# Side-chain swaps in a minibinder against a cyclic nucleotide-binding domain-containing protein

The target was a cyclic nucleotide-binding domain-containing protein from Paramagnetospirillum.

Target sequence: MSTVNPEAMEAMLDRLVFQAGDIIFEEGDPSETAFIIRSGAVDIVKRNPGGDVVLVRLTAPKAFGELSLIDNSPRSAAAIAAEKTELMVITAEKFKAKISGLDPFMHNWVLFLKHRILDLSSRVEE

Starting binder: QHLTFAELKRFANDKLDRAEEEIARKAREGDGPGVVQILVQAISEVSFYFFYFLFFNDDNDNN

Here is the predicted structure of the unmutated complex.
Amino acid sequence: MSTVNPEAMEAMLDRLVFQAGDIIFEEGDPSETAFIIRSGAVDIVKRNPGGDVVLVRLTAPKAFGELSLIDNSPRSAAAIAAEKTELMVITAEKFKAKISGLDPFMHNWVLFLKHRILDLSSRVEE
Amino acid sequence: QHLTFAELKRFANDKLDRAEEEIARKAREGDGPGVVQILVQAISEVSFYFFYFLFFNDDNDNN
Repeated sequence: MSTVNPEAMEAMLDRLVFQAGDIIFEEGDPSETAFIIRSGAVDIVKRNPGGDVVLVRLTAPKAFGELSLIDNSPRSAAAIAAEKTELMVITAEKFKAKISGLDPFMHNWVLFLKHRILDLSSRVEE
Repeated sequence: QHLTFAELKRFANDKLDRAEEEIARKAREGDGPGVVQILVQAISEVSFYFFYFLFFNDDNDNN
């Protein structure tokens, strides 16, 4: 299978660098961006009254924050850099521009993908 | 370096199908944290390839 290379995305997207422990966003924040991990690691954290829970640690090549772009919802968890981390930024504006350029066949598949992701997500909520 | 639409679809379907199977197994085992981890990992991978397709396939080989 062809290898996807994150470096090929560098020319299209802005980049941000975070240090270990830096908060990328908090649960409940309004969302206008998603992120692609170019290097480093990000903890996805749920803030609970009994203490914080690290749901997962993500490394390159992975993306996060995408659900907020898909359904315009507030951030469902916090994202915290676990180490020095470089991210590429996808704004809602750039995302919408790319979606608008898809032909109807691809656009329909994107809708199915969105619904599948949301359906799976709803099954793991209590 | 191009990710075709067909390749994207195949990867996403395969990844989400396998994730759904593992989630069902973890749920039967009562492993709630494991379910969440599998789901988030799978979505993060699929989302990366989807964004790669959108942003780095200028001609979007969609046939």

All structures and binding outcomes here were computed predictions, not laboratory measurements.

## F5→L/F48→I/F55→L

The first mutant, F5→L/F48→I/F55→L, had much weaker predicted binding than the start, which remained the working design. F5, on the binder's first helix, had rested on target F105, M106 and W109. On the second helix, F48 had met target residues including I36, P61 and K62, and F55 had reached target L13, I90, K94 and K98. The mutant could not be placed reliably. Smaller side chains may have underfilled these patches, but no single swap could be blamed.

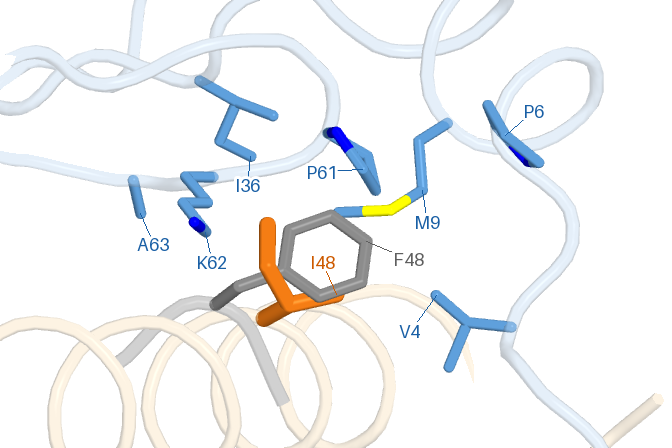
F48→I is shown near target I36, P61 and K62, with the old side chain gray, the new one orange and target residues blue. The close-ups each come from a single predicted structure, whose polar contacts are dashed; the text goes by what most predictions agree on, which may be fewer bonds.

## F51→H/Y52→N

F51→H/Y52→N, on the second helix, was predicted to diminish binding greatly and was dropped. Binder F51 had filled a mostly hydrophobic pocket of target A34, I36, A63, E66, L69, I90 and F95. Histidine hydrogen-bonded to E66 but lost A34, A63 and L69, probably a poor exchange for nonpolar burial. Asparagine at 52 kept only target V4, and binder S44 lost its backbone hydrogen bond to target A63.

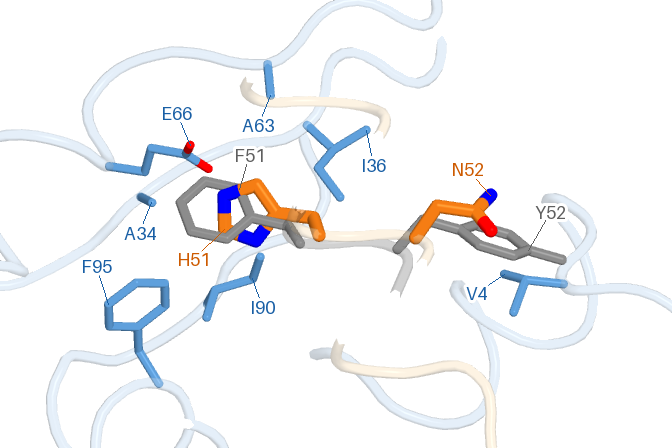
F51→H/Y52→N is shown with target V4, I36, E66, I90 and F95.

## L16→V/L54→M

Predicted binding was weaker with L16→V/L54→M, so both leucines stayed. On the first helix, the shorter valine kept target R116 but no longer reached L120. On the second, methionine retained target K98, I99 and L102 but lost F95. Either gap in the hydrophobic packing could have accounted for the decline.

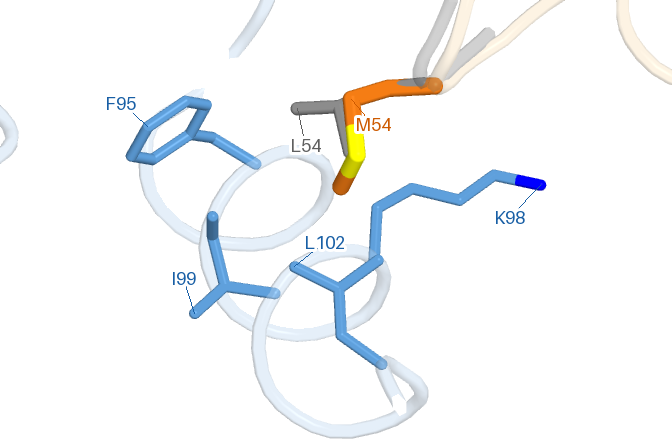
L54→M is shown among target F95, K98, I99 and L102.

## Q1→P/N13→S/I43→V

Q1→P/N13→S/I43→V left predicted binding about the same and was not kept. Binder positions 1, at the chain's tip, and 13, on the first helix, at most grazed the target before and after. On the second helix, valine at 43 lost target E66 but held I117, suggesting that a slightly smaller branched side chain sufficed.

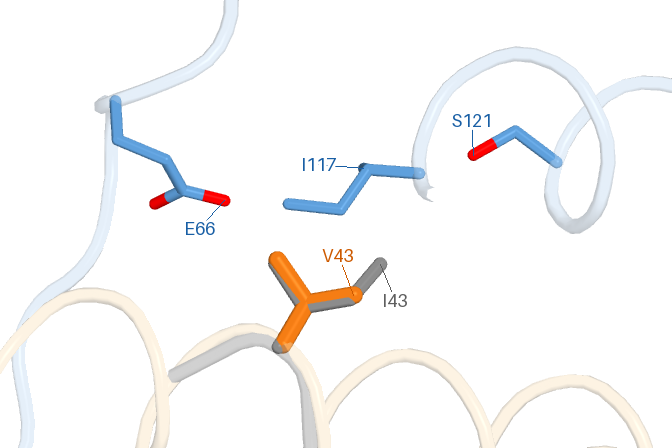
I43→V is shown beside target E66, I117 and S121.

## E20→K/V36→A

E20→K/V36→A was expected neither to help nor to hurt, and the working design stood. The charge reversal on the first helix removed salt bridges to target R116 and R123 and put a positive charge near R123, although contact with target L120 survived. Those bridges apparently contributed little, as often happens where water competes for charged groups. Alanine at 36, on the second helix, still touched target L55.

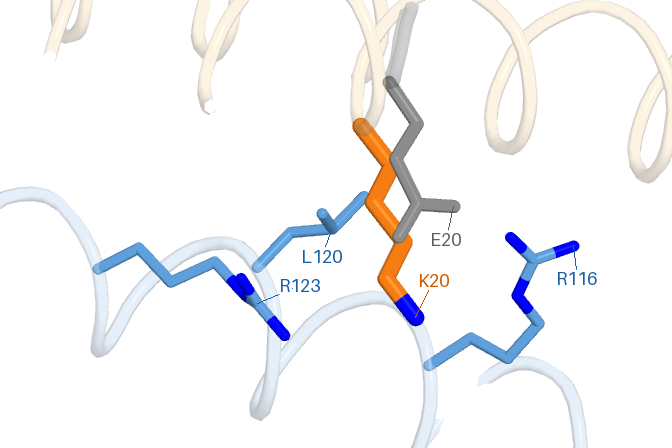
E20→K is shown with target R116, L120 and R123.

## E7→I/L54→W

With E7→I/L54→W, predicted binding was far weaker, and the mutant was discarded. No dependable bound arrangement emerged. Binder E7, on the first helix, had only brushed target S2, whereas L54 had nestled among target F95, K98, I99 and L102. A tryptophan too bulky for that site was the likelier cause.

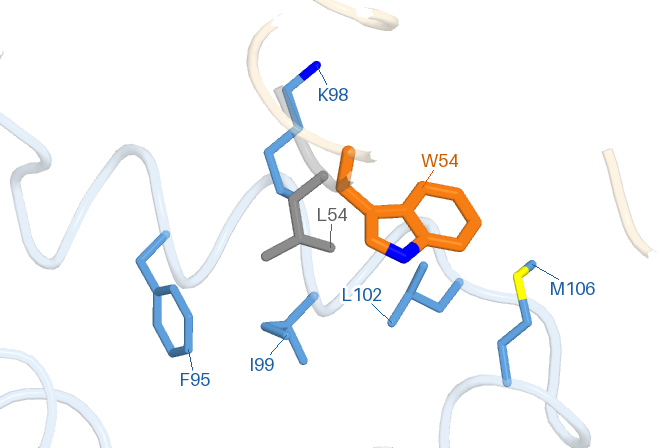
L54→W is overlaid on the earlier design's pose, near target F95, K98, I99 and L102.

## E20→Q/L54→H

E20→Q/L54→H was expected to hurt binding severely and was set aside. This mutant also lacked a trustworthy placement. Because binder position 20 had already lost its salt bridges without evident cost, suspicion fell on histidine, whose polar ring probably suited the largely nonpolar surroundings of position 54 poorly.

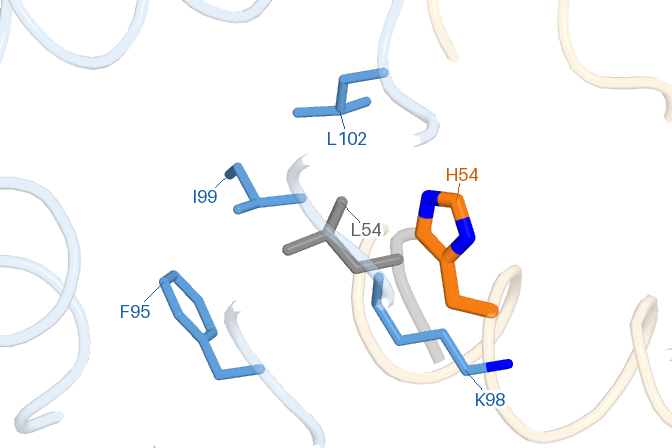
L54→H is shown with target F95, K98, I99 and L102.

## G32→K/V35→M

G32→K/V35→M, early in the second helix, was predicted to boost binding and became the working design. Glycine had made no lasting contact, whereas lysine lay against the oppositely charged target E125. Methionine kept valine's contact with target V124, which binder I23 now joined from the first helix. Fuller coverage of this end of the target helix plausibly explained the gain, though neither swap was tested alone.

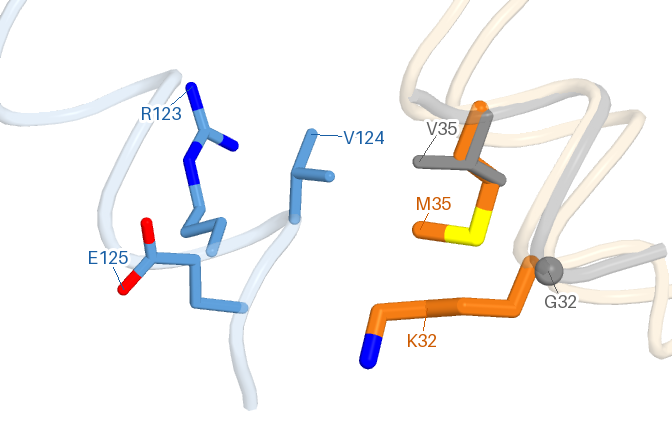
G32→K/V35→M is shown against target R123, V124 and E125.

## L54→Y/F56→Y

Predicted binding fell far below that of the new working design with L54→Y/F56→Y, which was rejected. Tyrosine at 54 made a backbone hydrogen bond with target K98, but of leucine's packing partners it kept only L102. At 56, late in the second helix, tyrosine held target A8 and lost M9 and L13. Both sites seemed to accommodate a larger, hydroxyl-bearing side chain badly.

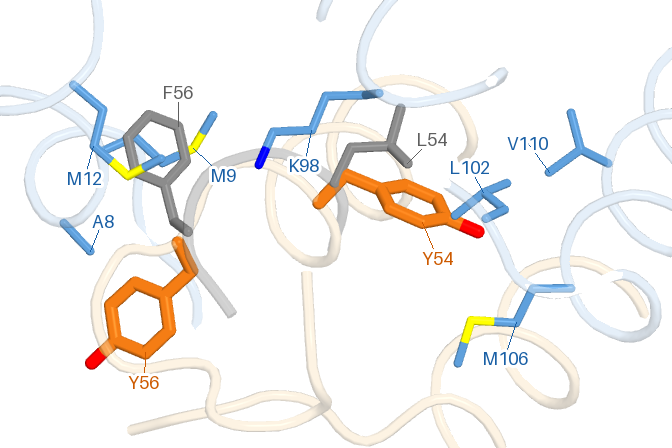
L54→Y/F56→Y is shown near target A8, M9, K98 and L102.

## K32→L/M35→Y/S44→E

K32→L/M35→Y/S44→E was predicted to diminish binding sharply and went no further. Binder S44, midway along the second helix, had sat against target L58 and K62 with a backbone-to-backbone hydrogen bond to A63. Glutamate kept the packing but lost the bond, perhaps because its bulk held the chains apart. Tyrosine at 35 still met target V124, but binder I23 no longer did, and leucine at 32 let go of target E125, so the damage may have been shared.

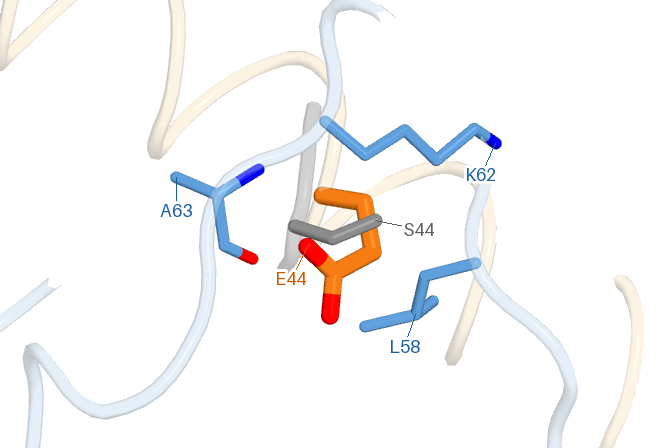
S44→E is shown beside target L58, K62 and A63.

## K9→H/Q41→F/S44→E

The K9→H/Q41→F/S44→E mutant had much weaker predicted binding and was not adopted. Histidine on the first helix added a hydrogen bond to target W109. Phenylalanine on the second stayed on target V56 but lost glutamine's hydrogen bond to the R57 backbone. Glutamate at 44 formed a salt bridge with target K62, yet lost L58 and, again, the A63 bond. Close backbone approach appeared to matter more here than charge pairing.

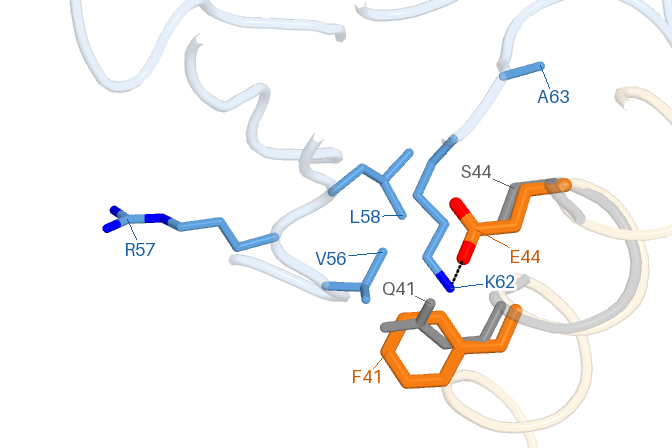
Q41→F/S44→E is shown with target V56, R57, L58, K62 and A63.

## V36→T/S44→A

V36→T/S44→A made no appreciable difference to predicted binding, and the working design was unchanged. Alanine preserved serine's contacts, including the backbone bond to target A63, suggesting that position 44 needed smallness more than a hydroxyl. Threonine at 36 kept target L55 but lost V124, while binder K32 gained a hydrogen bond to the backbone of target E126.

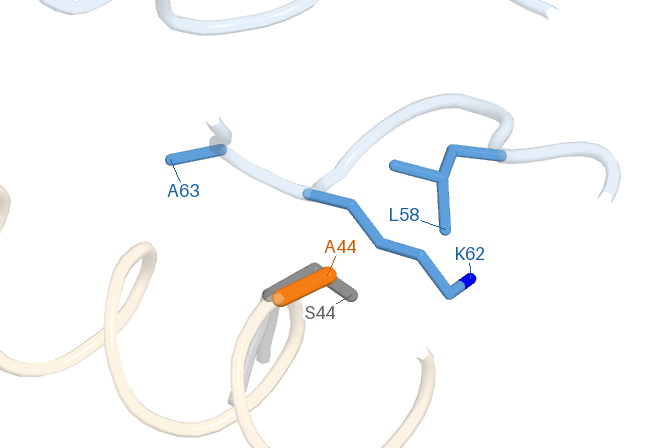
S44→A is shown next to target L58, K62 and A63.

## N13→D/I23→L

Predicted binding held roughly level with N13→D/I23→L, so neither first-helix swap was retained. Aspartate turned a glancing contact with target W109 into a hydrogen bond, and leucine reached target L120 as well as V124. The contacts did not explain why these additions brought no benefit.

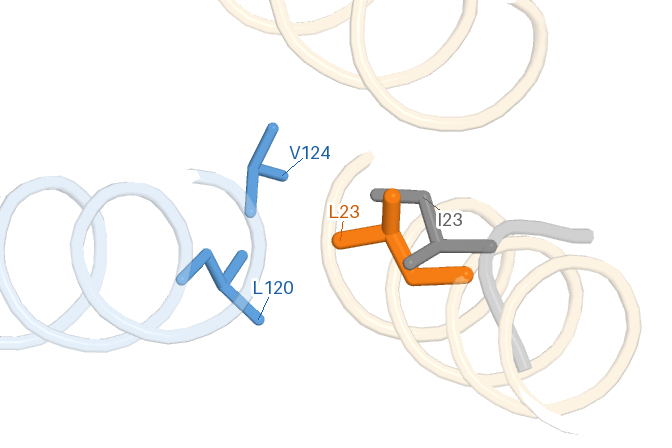
I23→L is shown with target L120 and V124.

## Q37→K/S47→M/Y49→K

Predicted binding was stronger with Q37→K/S47→M/Y49→K, and all three second-helix swaps entered the working design. Lysine at 37 touched target V56 as glutamine had, methionine took over serine's contact with target E66, and lysine at 49 gave up tyrosine's contact with target V4. These contacts left the gain unexplained. Methionine may have filled space better than serine, but its effect was not isolated.

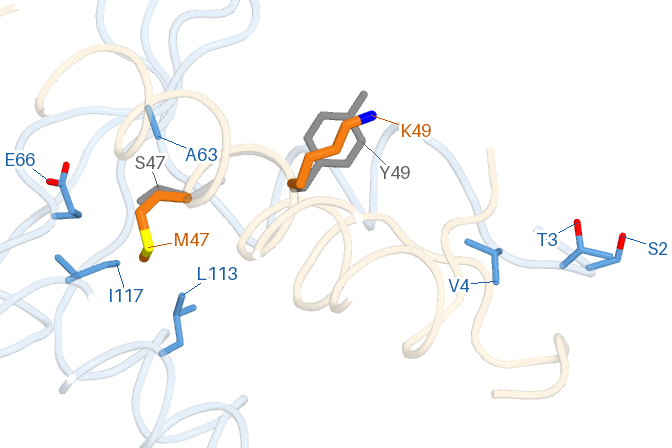
S47→M/Y49→K is shown near target V4, E66, L113 and I117.

## L39→H/M47→K/F55→L

L39→H/M47→K/F55→L, all on the second helix, was expected to hurt binding greatly and was dropped. Histidine at 39 lost target L120 and S121, keeping only V124, and leucine at 55 lost target I90 and K98. Lysine at 47 gained a salt bridge to target E66, but the binder shifted, and its I23 and K32 parted from target V124 and E125. The lost packing probably outweighed the new charge pair.

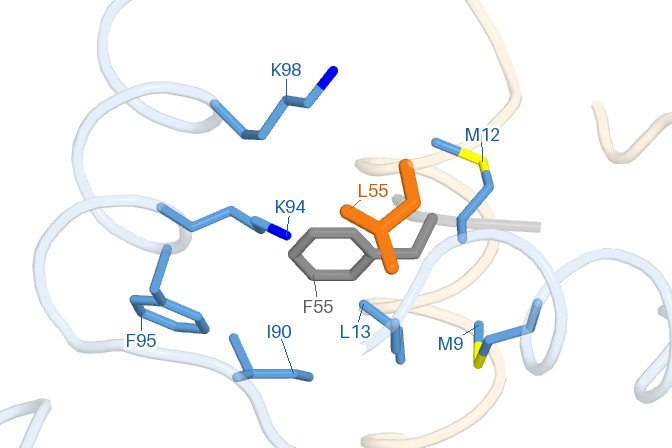
F55→L is shown among target L13, I90, K94 and K98.

## L8→K/L39→T/S44→T

A large drop in predicted binding followed L8→K/L39→T/S44→T, leaving the working design in place. Lysine at 8, on the first helix, abandoned leucine's contact with target W109, and binder A12 lost that contact too. Threonine at 39 kept target L120 and V124 but not S121. Threonine at 44 preserved the backbone bond to target A63, so replacing the two leucines with polar residues seemed the likelier cause.

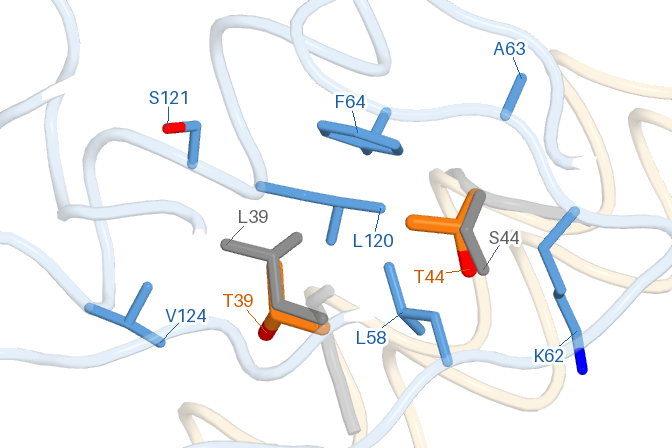
L39→T/S44→T is shown with target L58, K62, A63, L120, S121 and V124.

## G32→K/V35→M/Q37→K/S47→M/Y49→K

The best design overall carried G32→K/V35→M/Q37→K/S47→M/Y49→K. Its predicted binding was far stronger than the starting binder's, and its interface was modelled with confidence.

Final binder: QHLTFAELKRFANDKLDRAEEEIARKAREGDKPGMVKILVQAISEVMFKFFYFLFFNDDNDNN

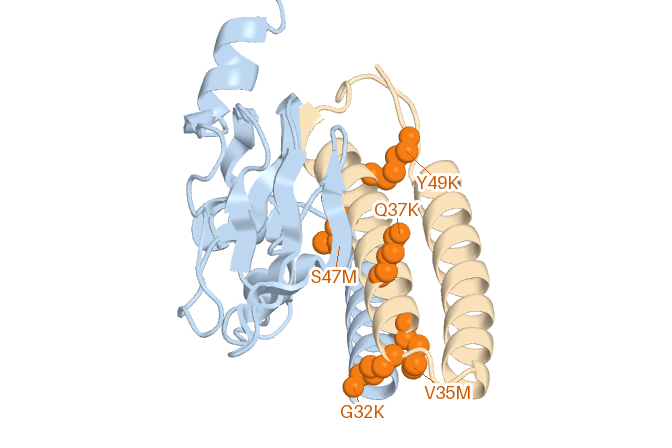
The whole final complex is shown with the target pale blue, the binder pale orange and side chains that differ from the start as orange spheres.

## What the predictions favored

The predictions favored a hydrophobic cluster late in the binder's second helix: F48 against target I36 and P61, F51 in the pocket around target L69 and I90, L54 beside target F95 and L102, and F55 on target L13 and I90. Every mutant that shrank these phenylalanines or made one polar fared much worse. Leucine was preferred at 54, where methionine accompanied a decline and aromatic rings a large one. Since swaps always came in groups, these assignments remained inferences.

Elsewhere, the favored binder kept a small serine or alanine at 44, allowing the backbone bond to target A63, and avoided glutamate there. It kept nonpolar L8 on target W109 and L16 and L39 on target L120. Gains came with K32 and M35 together, near target V124 and E125, and with K37, M47 and K49 as a set.

Binder positions 13, 23, 36 and 43 tolerated modest changes, and position 20 even tolerated charge reversal. The main thing to avoid was trading snug nonpolar packing for a new hydrogen bond or salt bridge, an exchange that repeatedly came with weaker predicted binding.